The starting design was a 63-residue minibinder set against a strand of its target, a DUF922 domain-containing protein from Allomuricauda. All structures and binding effects described here were predicted by computation, and none was measured.

Target sequence: MLFAVGRVLSQEVVIENDSLLLWQADRPLKWEDFKGVPKPVRSHNAAGTGPFIKYVYSTLEGRPPEFTFFTYFDKCRSWTITNSSEVLEHEQLHFDIAELYTRKIRKRFDSLVFEHITDKDIYFQEKQKIDDEYQECQNNYDYEVLANYPKFLEWRKRIDKELEELNEYEYVPEE

Starting binder: MATLEEMIEFVKKHKKNPNLEIIYTSVGPGEPVAKVVVVLNGEVLLAGELSAEEFAEVDRAAR

A model of the two together, with the target as the first chain:
């Protein structure tokens, strides 16, 4: 009974393939990961990144729902027209922000499970609030950095600190 | 592969069973379907690909 979710996760979890890359602390992006068609028409950007949060969840009557979250980089929707290391650092931080907000979701969901919340709609409502904060964070990052390297360094430092504070919420795939 | 209708009927039939488990893998960008697995008493009995809207119908059927 408890192993059905484990079997599904082993089938659904991709660490890396031609299309997807799981966020890993020791696997920085490289330009070879950007396989998408560039969309630079009327764009000021030299690259675009497609991180997203995926999840597997299961429900049993009378129990809190179980969620497992993954932060993925979508190679096919990510593109570049440059080989600049500074632009790659910018795209890496987009991916790291996605991981940070995934850790925030994991933390919030752990507290809901501890409170014995069984209504999955509450979980999705809380996830939606964090998803909204995530989008605001990504928008503010692009707006504030705007070819401003000192501002990028401030963001890099802040995100690294927040990731470390939530280090216990990093997902480590089974080997 | 189970259809939406097959999943709804099975879930309605077993919704009171405390060992009915529904496992959903969310849709990523550009993926029009999700994977859904229905488990009863630890055994996978149905598996299919549904849109998020179709899964919402299965979820309602389980309530």

The binder's first strand and the loop after it paired with the target, with Ile22, Tyr24 and Ser26 making backbone hydrogen bonds to target Thr59, Tyr57 and Tyr55, respectively. Binder Ile23, Val37 and Val39 covered a hydrophobic patch formed by the target's Ala4, Val5 and Val8. Salt bridges joined binder Lys35 to target Glu12, Asp59 to target Lys120, and Arg63 to target Asp121. Each variant was compared with the baseline, meaning the best design up to that point.

## Variant 1: Lys16Leu, Lys35Ala

Binder Lys16, in a loop, had no lasting target contact, while Lys35, on the second strand, paired with target Glu12. Computed binding went down sharply. No reliable pose emerged. Alanine cannot form that salt bridge, but its effect could not be separated from the leucine's.

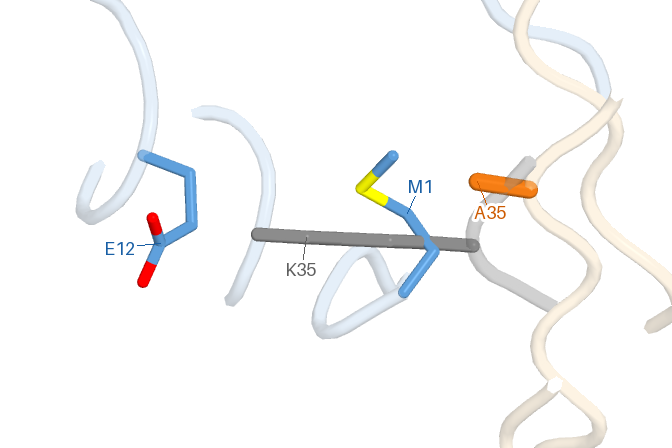
Lys35Ala near target Met1 and Glu12, with the old side chain gray, the new one orange and target residues blue. Only one of the repeated predictions is pictured each time, with dashes for its possible hydrogen bonds; the text counts only contacts that most of the models share.

## Variant 2: Tyr24Trp, Ala47Ser, Ala56Glu

Binder Tyr24 lay against target Tyr55 and Tyr57. Ala47, on the third strand, and Ala56, on the second helix, made no steady target contacts. The variant ranked far worse, and its placement was uncertain. Tryptophan's larger ring may have fitted poorly among the existing neighbours.

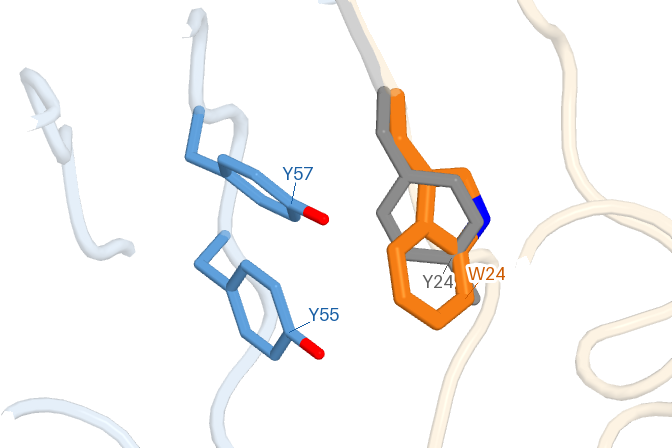
Tyr24Trp overlaid on the earlier pose, with target Tyr55 and Tyr57.

## Variant 3: Tyr24Trp, Glu43Lys

The same swap beside the target's tyrosines came with a charge reversal at binder Glu43, a third-strand residue outside the interface. The pair was predicted to be strongly deleterious. With no trustworthy pose to inspect, suspicion fell on the shared tryptophan.

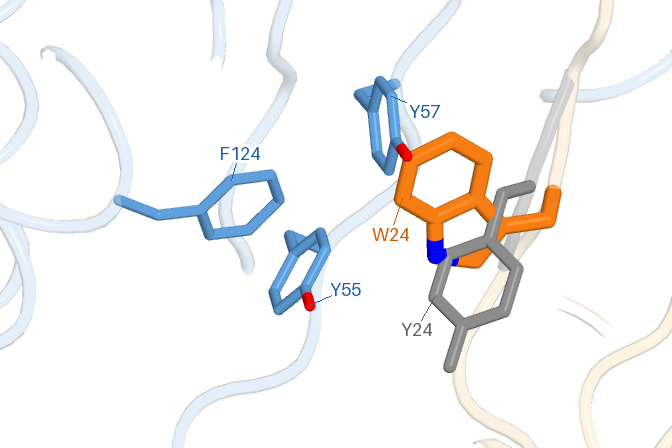
Tyr24Trp placed on the earlier pose, beside target Tyr55, Tyr57 and Phe124.

## Variant 4: Tyr24Trp, Lys35Pro

Both binder residues touched the target, Tyr24 at Tyr55 and Tyr57, and Lys35 at Glu12. This was a much poorer predicted binder, with no dependable binding mode. Proline removes both the charge and a backbone hydrogen-bond donor, though the tryptophan alone might have explained the loss.

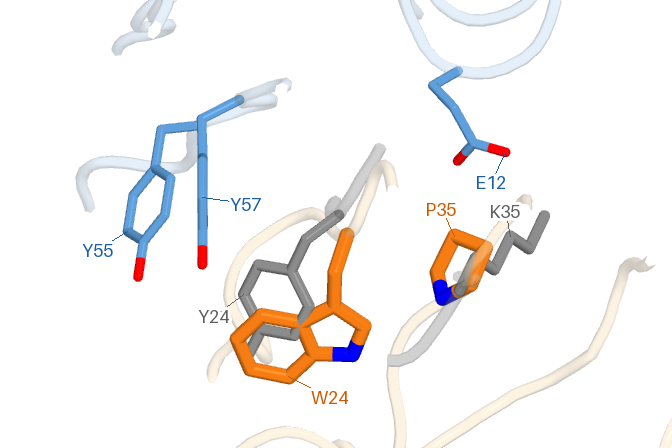
Tyr24Trp and Lys35Pro on the earlier pose, with target Glu12, Tyr55 and Tyr57.

## Variant 5: Tyr24Trp, Val39Ile

Alongside the change at the tyrosine contact, binder Val39, which rested on target Ala4 from the second strand, grew by one carbon. Computed binding fell steeply, and the complex could not be modelled with confidence. Isoleucine is a conservative replacement, which again pointed toward the tryptophan.

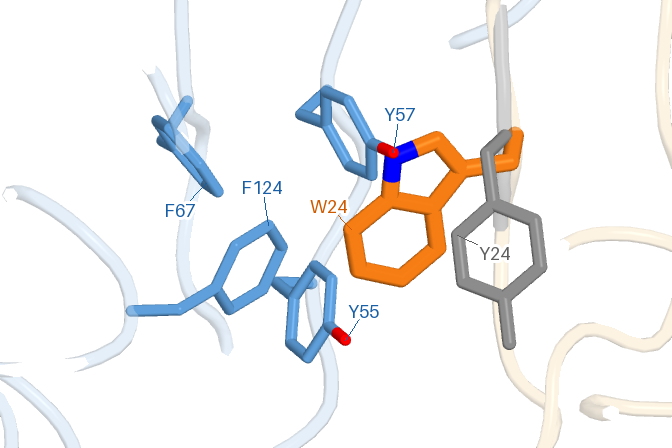
Tyr24Trp superimposed on the earlier pose, near target Tyr55, Tyr57, Phe67 and Phe124.

## Variant 6: Tyr24Trp, Ala47Ser

Binder Tyr24 again gave up its place on target Tyr55 and Tyr57, and the noncontacting Ala47 gained a hydroxyl. The design ranked far worse and had no reliable pose. Ala56Glu had therefore not been needed for the drop in variant 2. Trp24 seemed poorly tolerated in the starting design's surroundings.

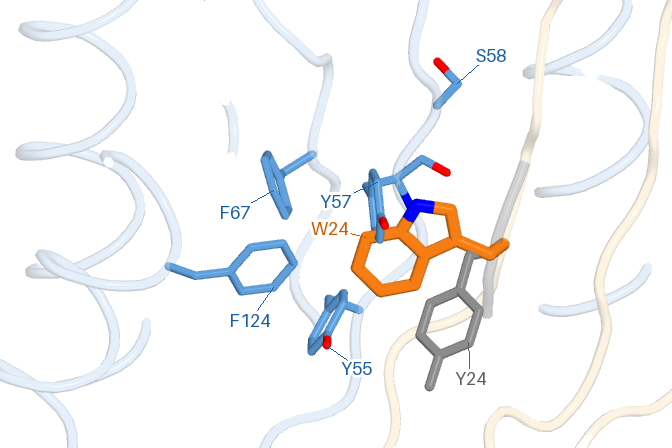
Tyr24Trp on the earlier pose, among target Tyr55, Tyr57, Ser58, Phe67 and Phe124.

## Variant 7: Met7Val, Asn17Asp, Phe55Gln

Binder Met7, in the first helix, had no steady target contact, loop residue Asn17 grazed target Glu61, and Phe55 leaned on target Tyr57 from the second helix. Computed binding went down. The pose was uncertain, and the loss could not be assigned to any one mutation.

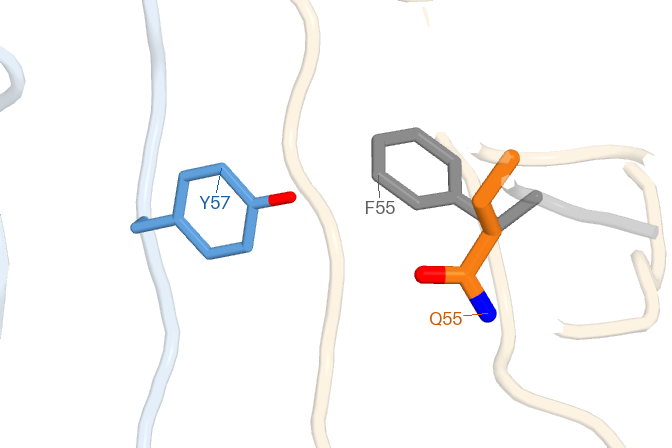
Phe55Gln beside target Tyr57.

## Variant 8: Tyr24Trp, Phe55His

Both original binder rings touched target Tyr57, and Tyr24 also reached target Tyr55. The combination was predicted to be beneficial and became the baseline.

Trp24 kept the backbone bond and packing with Tyr57 but no longer lay on Tyr55, while His55 only brushed Tyr57. Binder Thr25 also lost a contact with target Glu12. Every earlier tryptophan variant had retained Phe55, so a plausible reading is that the two bulky rings competed for space and the smaller histidine made room. Phe55His was never tried alone.

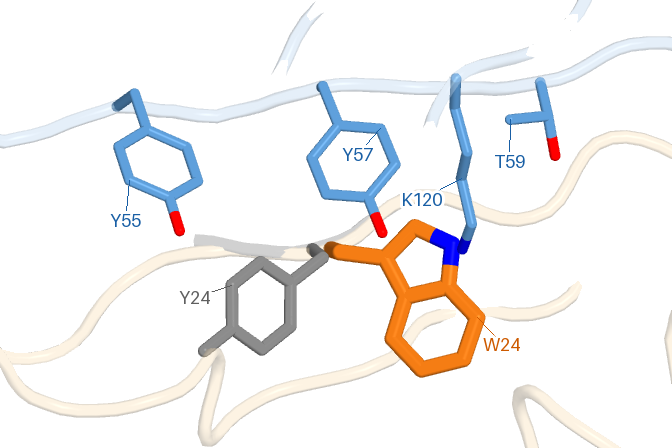
Tyr24Trp with target Tyr55, Tyr57, Thr59 and Lys120.

## Variant 9: Asn19Ser, Asp59Ile

In this baseline, the binder's loop residue Asn19 just reached target Leu60, and Asp59, on the second helix, formed a salt bridge with target Lys120. Computed binding dropped heavily, leaving no credible pose. Replacing the lysine's acidic partner with a hydrocarbon was the likelier cause, although it was not isolated.

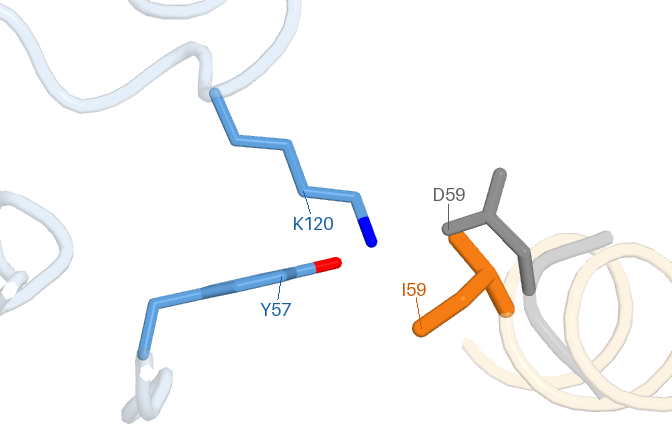
Asp59Ile overlaid on the earlier pose, with target Tyr57 and Lys120.

## Variant 10: Asn17Asp, Val39Ile

Binder Asn17 lightly touched target Glu61, and Val39 sat on target Ala4. The variant was a far better predicted binder, and both mutations were carried forward.

Asp17 and Ile39 kept the same partners. The gains came elsewhere, as binder Ser26 added a backbone hydrogen bond to target Lys54 and binder Glu31 formed a salt bridge with that lysine. A small shift in seating may have extended the interface, but the contacts did not reveal which mutation was responsible.

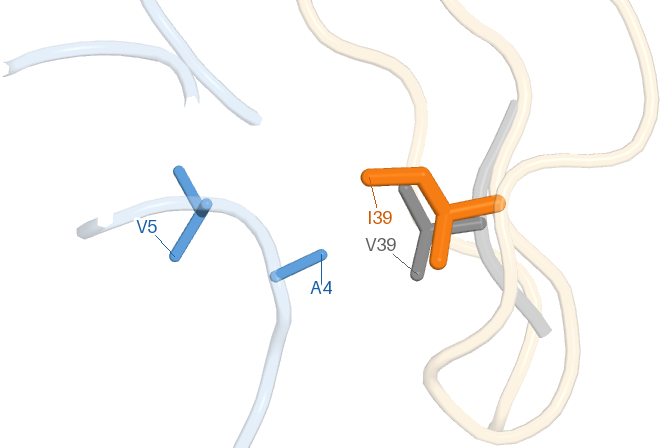
Val39Ile next to target Ala4 and Val5.

## Variant 11: Pro32Glu, Lys35Pro

Binder Pro32 sat in a loop without a steady target partner, and Lys35 still paired with target Glu12. This variant ranked far worse. The binder adopted a different pose, in which neither new residue held a target contact. Removing one proline and adding another nearby may have reshaped the loop leading into the second strand.

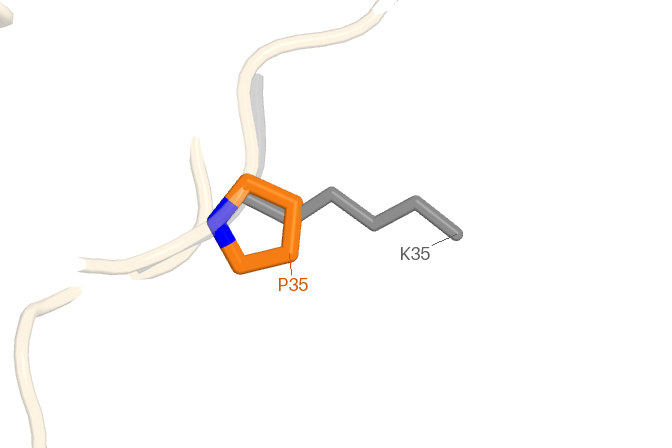
Lys35Pro with the old binder laid onto the new pose, and no target residue close enough to draw.

## Variant 12: Lys16Leu, Glu21Asp, Ile22Thr

Binder Lys16 now skimmed target Glu61. On the first strand, Glu21 lay against target Ser58 and Leu60, and Ile22 bonded to target Thr59 through its backbone. The set was predicted to be highly deleterious, and no firm pose was found. Aspartate is shorter and less suited to strands than glutamate, so the pairing may have frayed, though Lys16Leu had also featured in an earlier loss.

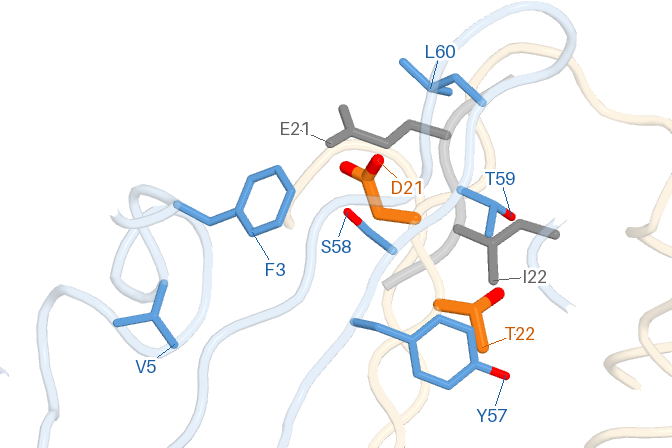
Glu21Asp and Ile22Thr with target Phe3, Val5 and Tyr57 through Leu60.

## Variant 13: Glu21Arg, Ser26Asn

These mutations flanked the paired segment, where binder Glu21 touched target Ser58 and Leu60, and Ser26 hydrogen-bonded to target Lys54 and Tyr55. Computed binding went far down, with no convincing placement. Asparagine may not have reproduced serine's short reach to the target backbone, and the charge reversal could also have contributed.

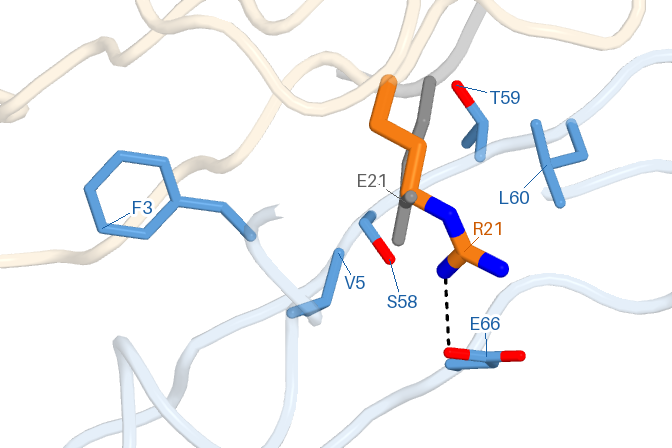
Glu21Arg near target Phe3, Val5, Ser58, Thr59, Leu60 and Glu66.

## Variant 14: Lys35Pro, Gly48Ala, His55Gln

Binder Lys35 held its salt bridge to target Glu12, whereas Gly48, on the third strand, and by now His55 had no persistent target contacts. The variant ranked better and became the baseline.

None of the new residues steadily touched the target, so the contacts did not explain the gain. Alanine or proline may have stiffened the binder. The Glu12 salt bridge was evidently dispensable here, which suggests that the earlier Pro35 losses depended on the accompanying mutations or background.

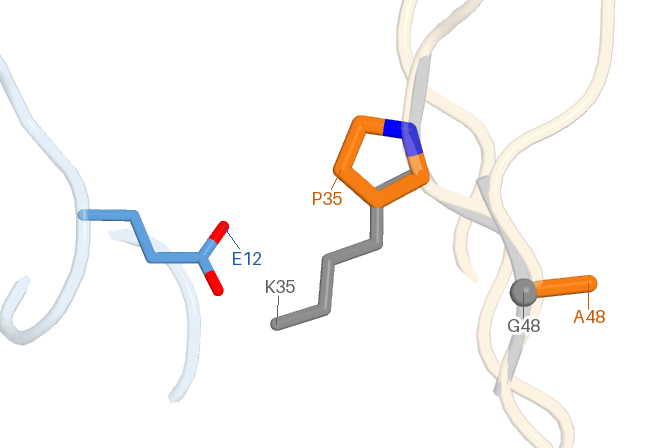
Lys35Pro and Gly48Ala, with target Glu12.

## Variant 15: Glu21Asn, Ser26Tyr

Binder Glu21 still rested on target Ser58 and Leu60, and Ser26 still bonded to target Lys54 and Tyr55. The result was a much poorer predicted binder.

Asn21 touched only Leu60. Tyr26 kept the main-chain bonds but lost the additional hydrogen bond to Tyr55's backbone, probably made by serine's hydroxyl. Binder Pro29 also lost a contact with target Arg77. Both ends of the segment seemed to have loosened.

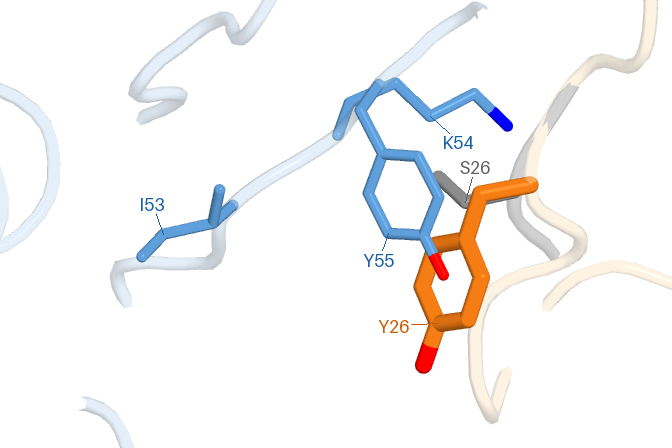
Ser26Tyr beside target Ile53, Lys54 and Tyr55.

## Variant 16: Asp17Asn, Trp24Tyr

Both positions reverted to their starting residues. Binder Asp17 had been grazing target Glu61, while Trp24 lay on target Tyr57 and in this baseline also hydrogen-bonded to target Thr59. Computed binding went down.

Asn17 still grazed Glu61, and Tyr24 kept its Tyr57 contacts but lacked the Thr59 bond. New packing of binder Met1 on target Phe3 and binder Ile23 on target Ser58 did not compensate. The lost bond, plausibly from the indole NH, offers an explanation, though the reversions were not separated.

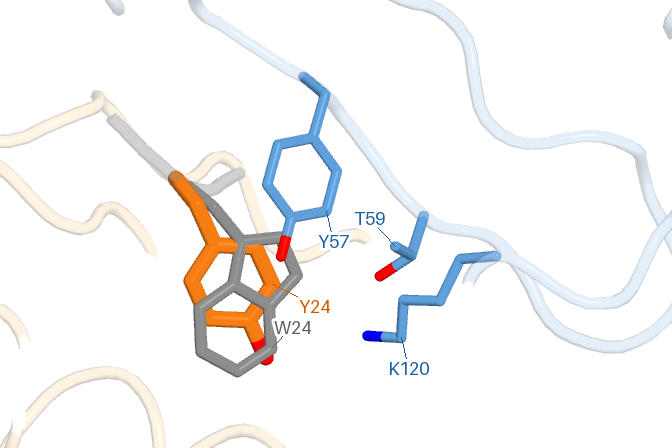
Trp24Tyr with target Tyr57, Thr59 and Lys120.

## Variant 17: Leu20Arg, Thr25Trp, Arg63Asp

On the binder's first strand, Leu20 lightly touched target Thr59, Leu60 and Glu61, and Thr25 sat on target Val56. Terminal Arg63 paired with target Asp121 while lying near the like-charged Lys120. The mutations were predicted to be deleterious together.

Arg20 brushed only Thr59 and Leu60, Trp25 reached target Val8 as well as Val56, and Asp63 had no steady partner. Losing the Asp121 salt bridge may have outweighed the extra packing and the relief of repulsion.

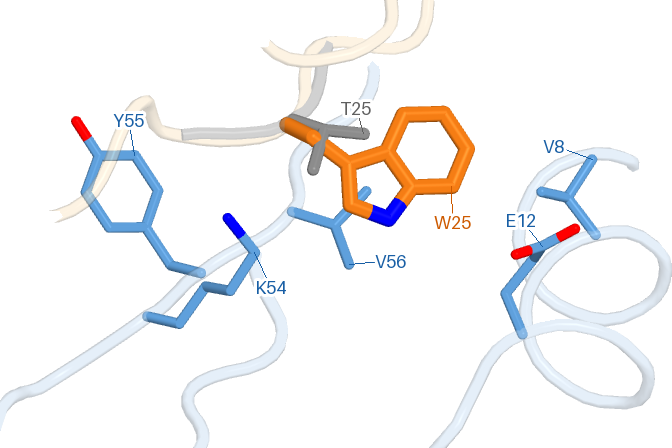
Thr25Trp among target Val8, Glu12, Lys54, Tyr55 and Val56.

## The best design and what the target wants

Variant 14 was the best overall, ranking far better than the start with a confidently modelled interface. It carried Asn17Asp, Tyr24Trp, Lys35Pro, Val39Ile, Gly48Ala and Phe55Gln.

Final binder: MATLEEMIEFVKKHKKDPNLEIIWTSVGPGEPVAPVVVILNGEVLLAAELSAEEQAEVDRAAR

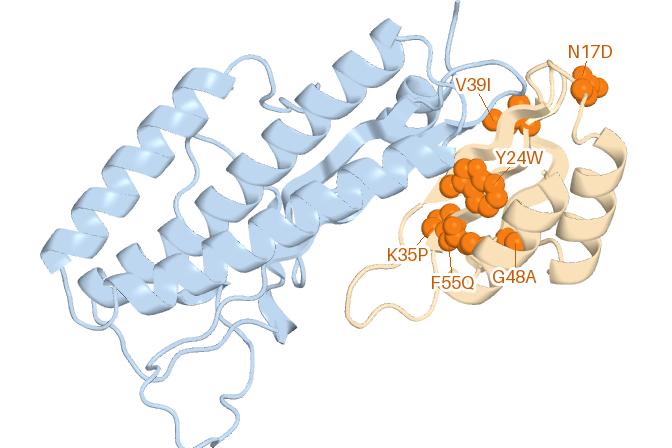
The final complex, with the target pale blue, the binder pale orange and side chains that differ from the start as orange spheres.

The predictions favored a binder that pairs with target Lys54 through Thr59, using the backbones of binder residues 22, 24 and 26. At binder position 24 they favored tryptophan, covering target Tyr57 and bonding to Thr59, but only with histidine or glutamine in place of Phe55. Glu21 on target Ser58 and Leu60, a compact Thr25 on target Val56, a small hydroxyl-bearing Ser26 at target Tyr55, and Pro29 on target Phe52 and Arg77 completed this surface.

Around it, the favored designs offered complementary charges: Glu31 for target Lys54, Asp59 for target Lys120 and Arg63 for target Asp121. A partner for target Glu12 was optional. Asp17 with Ile39 gave the large predicted gain and is worth keeping as a pair.

The predictions argued against combining Trp24 with Phe55, replacing Glu21, enlarging Ser26, or removing the charges at binder positions 59 and 63. Those mutations all came in combinations, so the evidence against any single one remained indirect.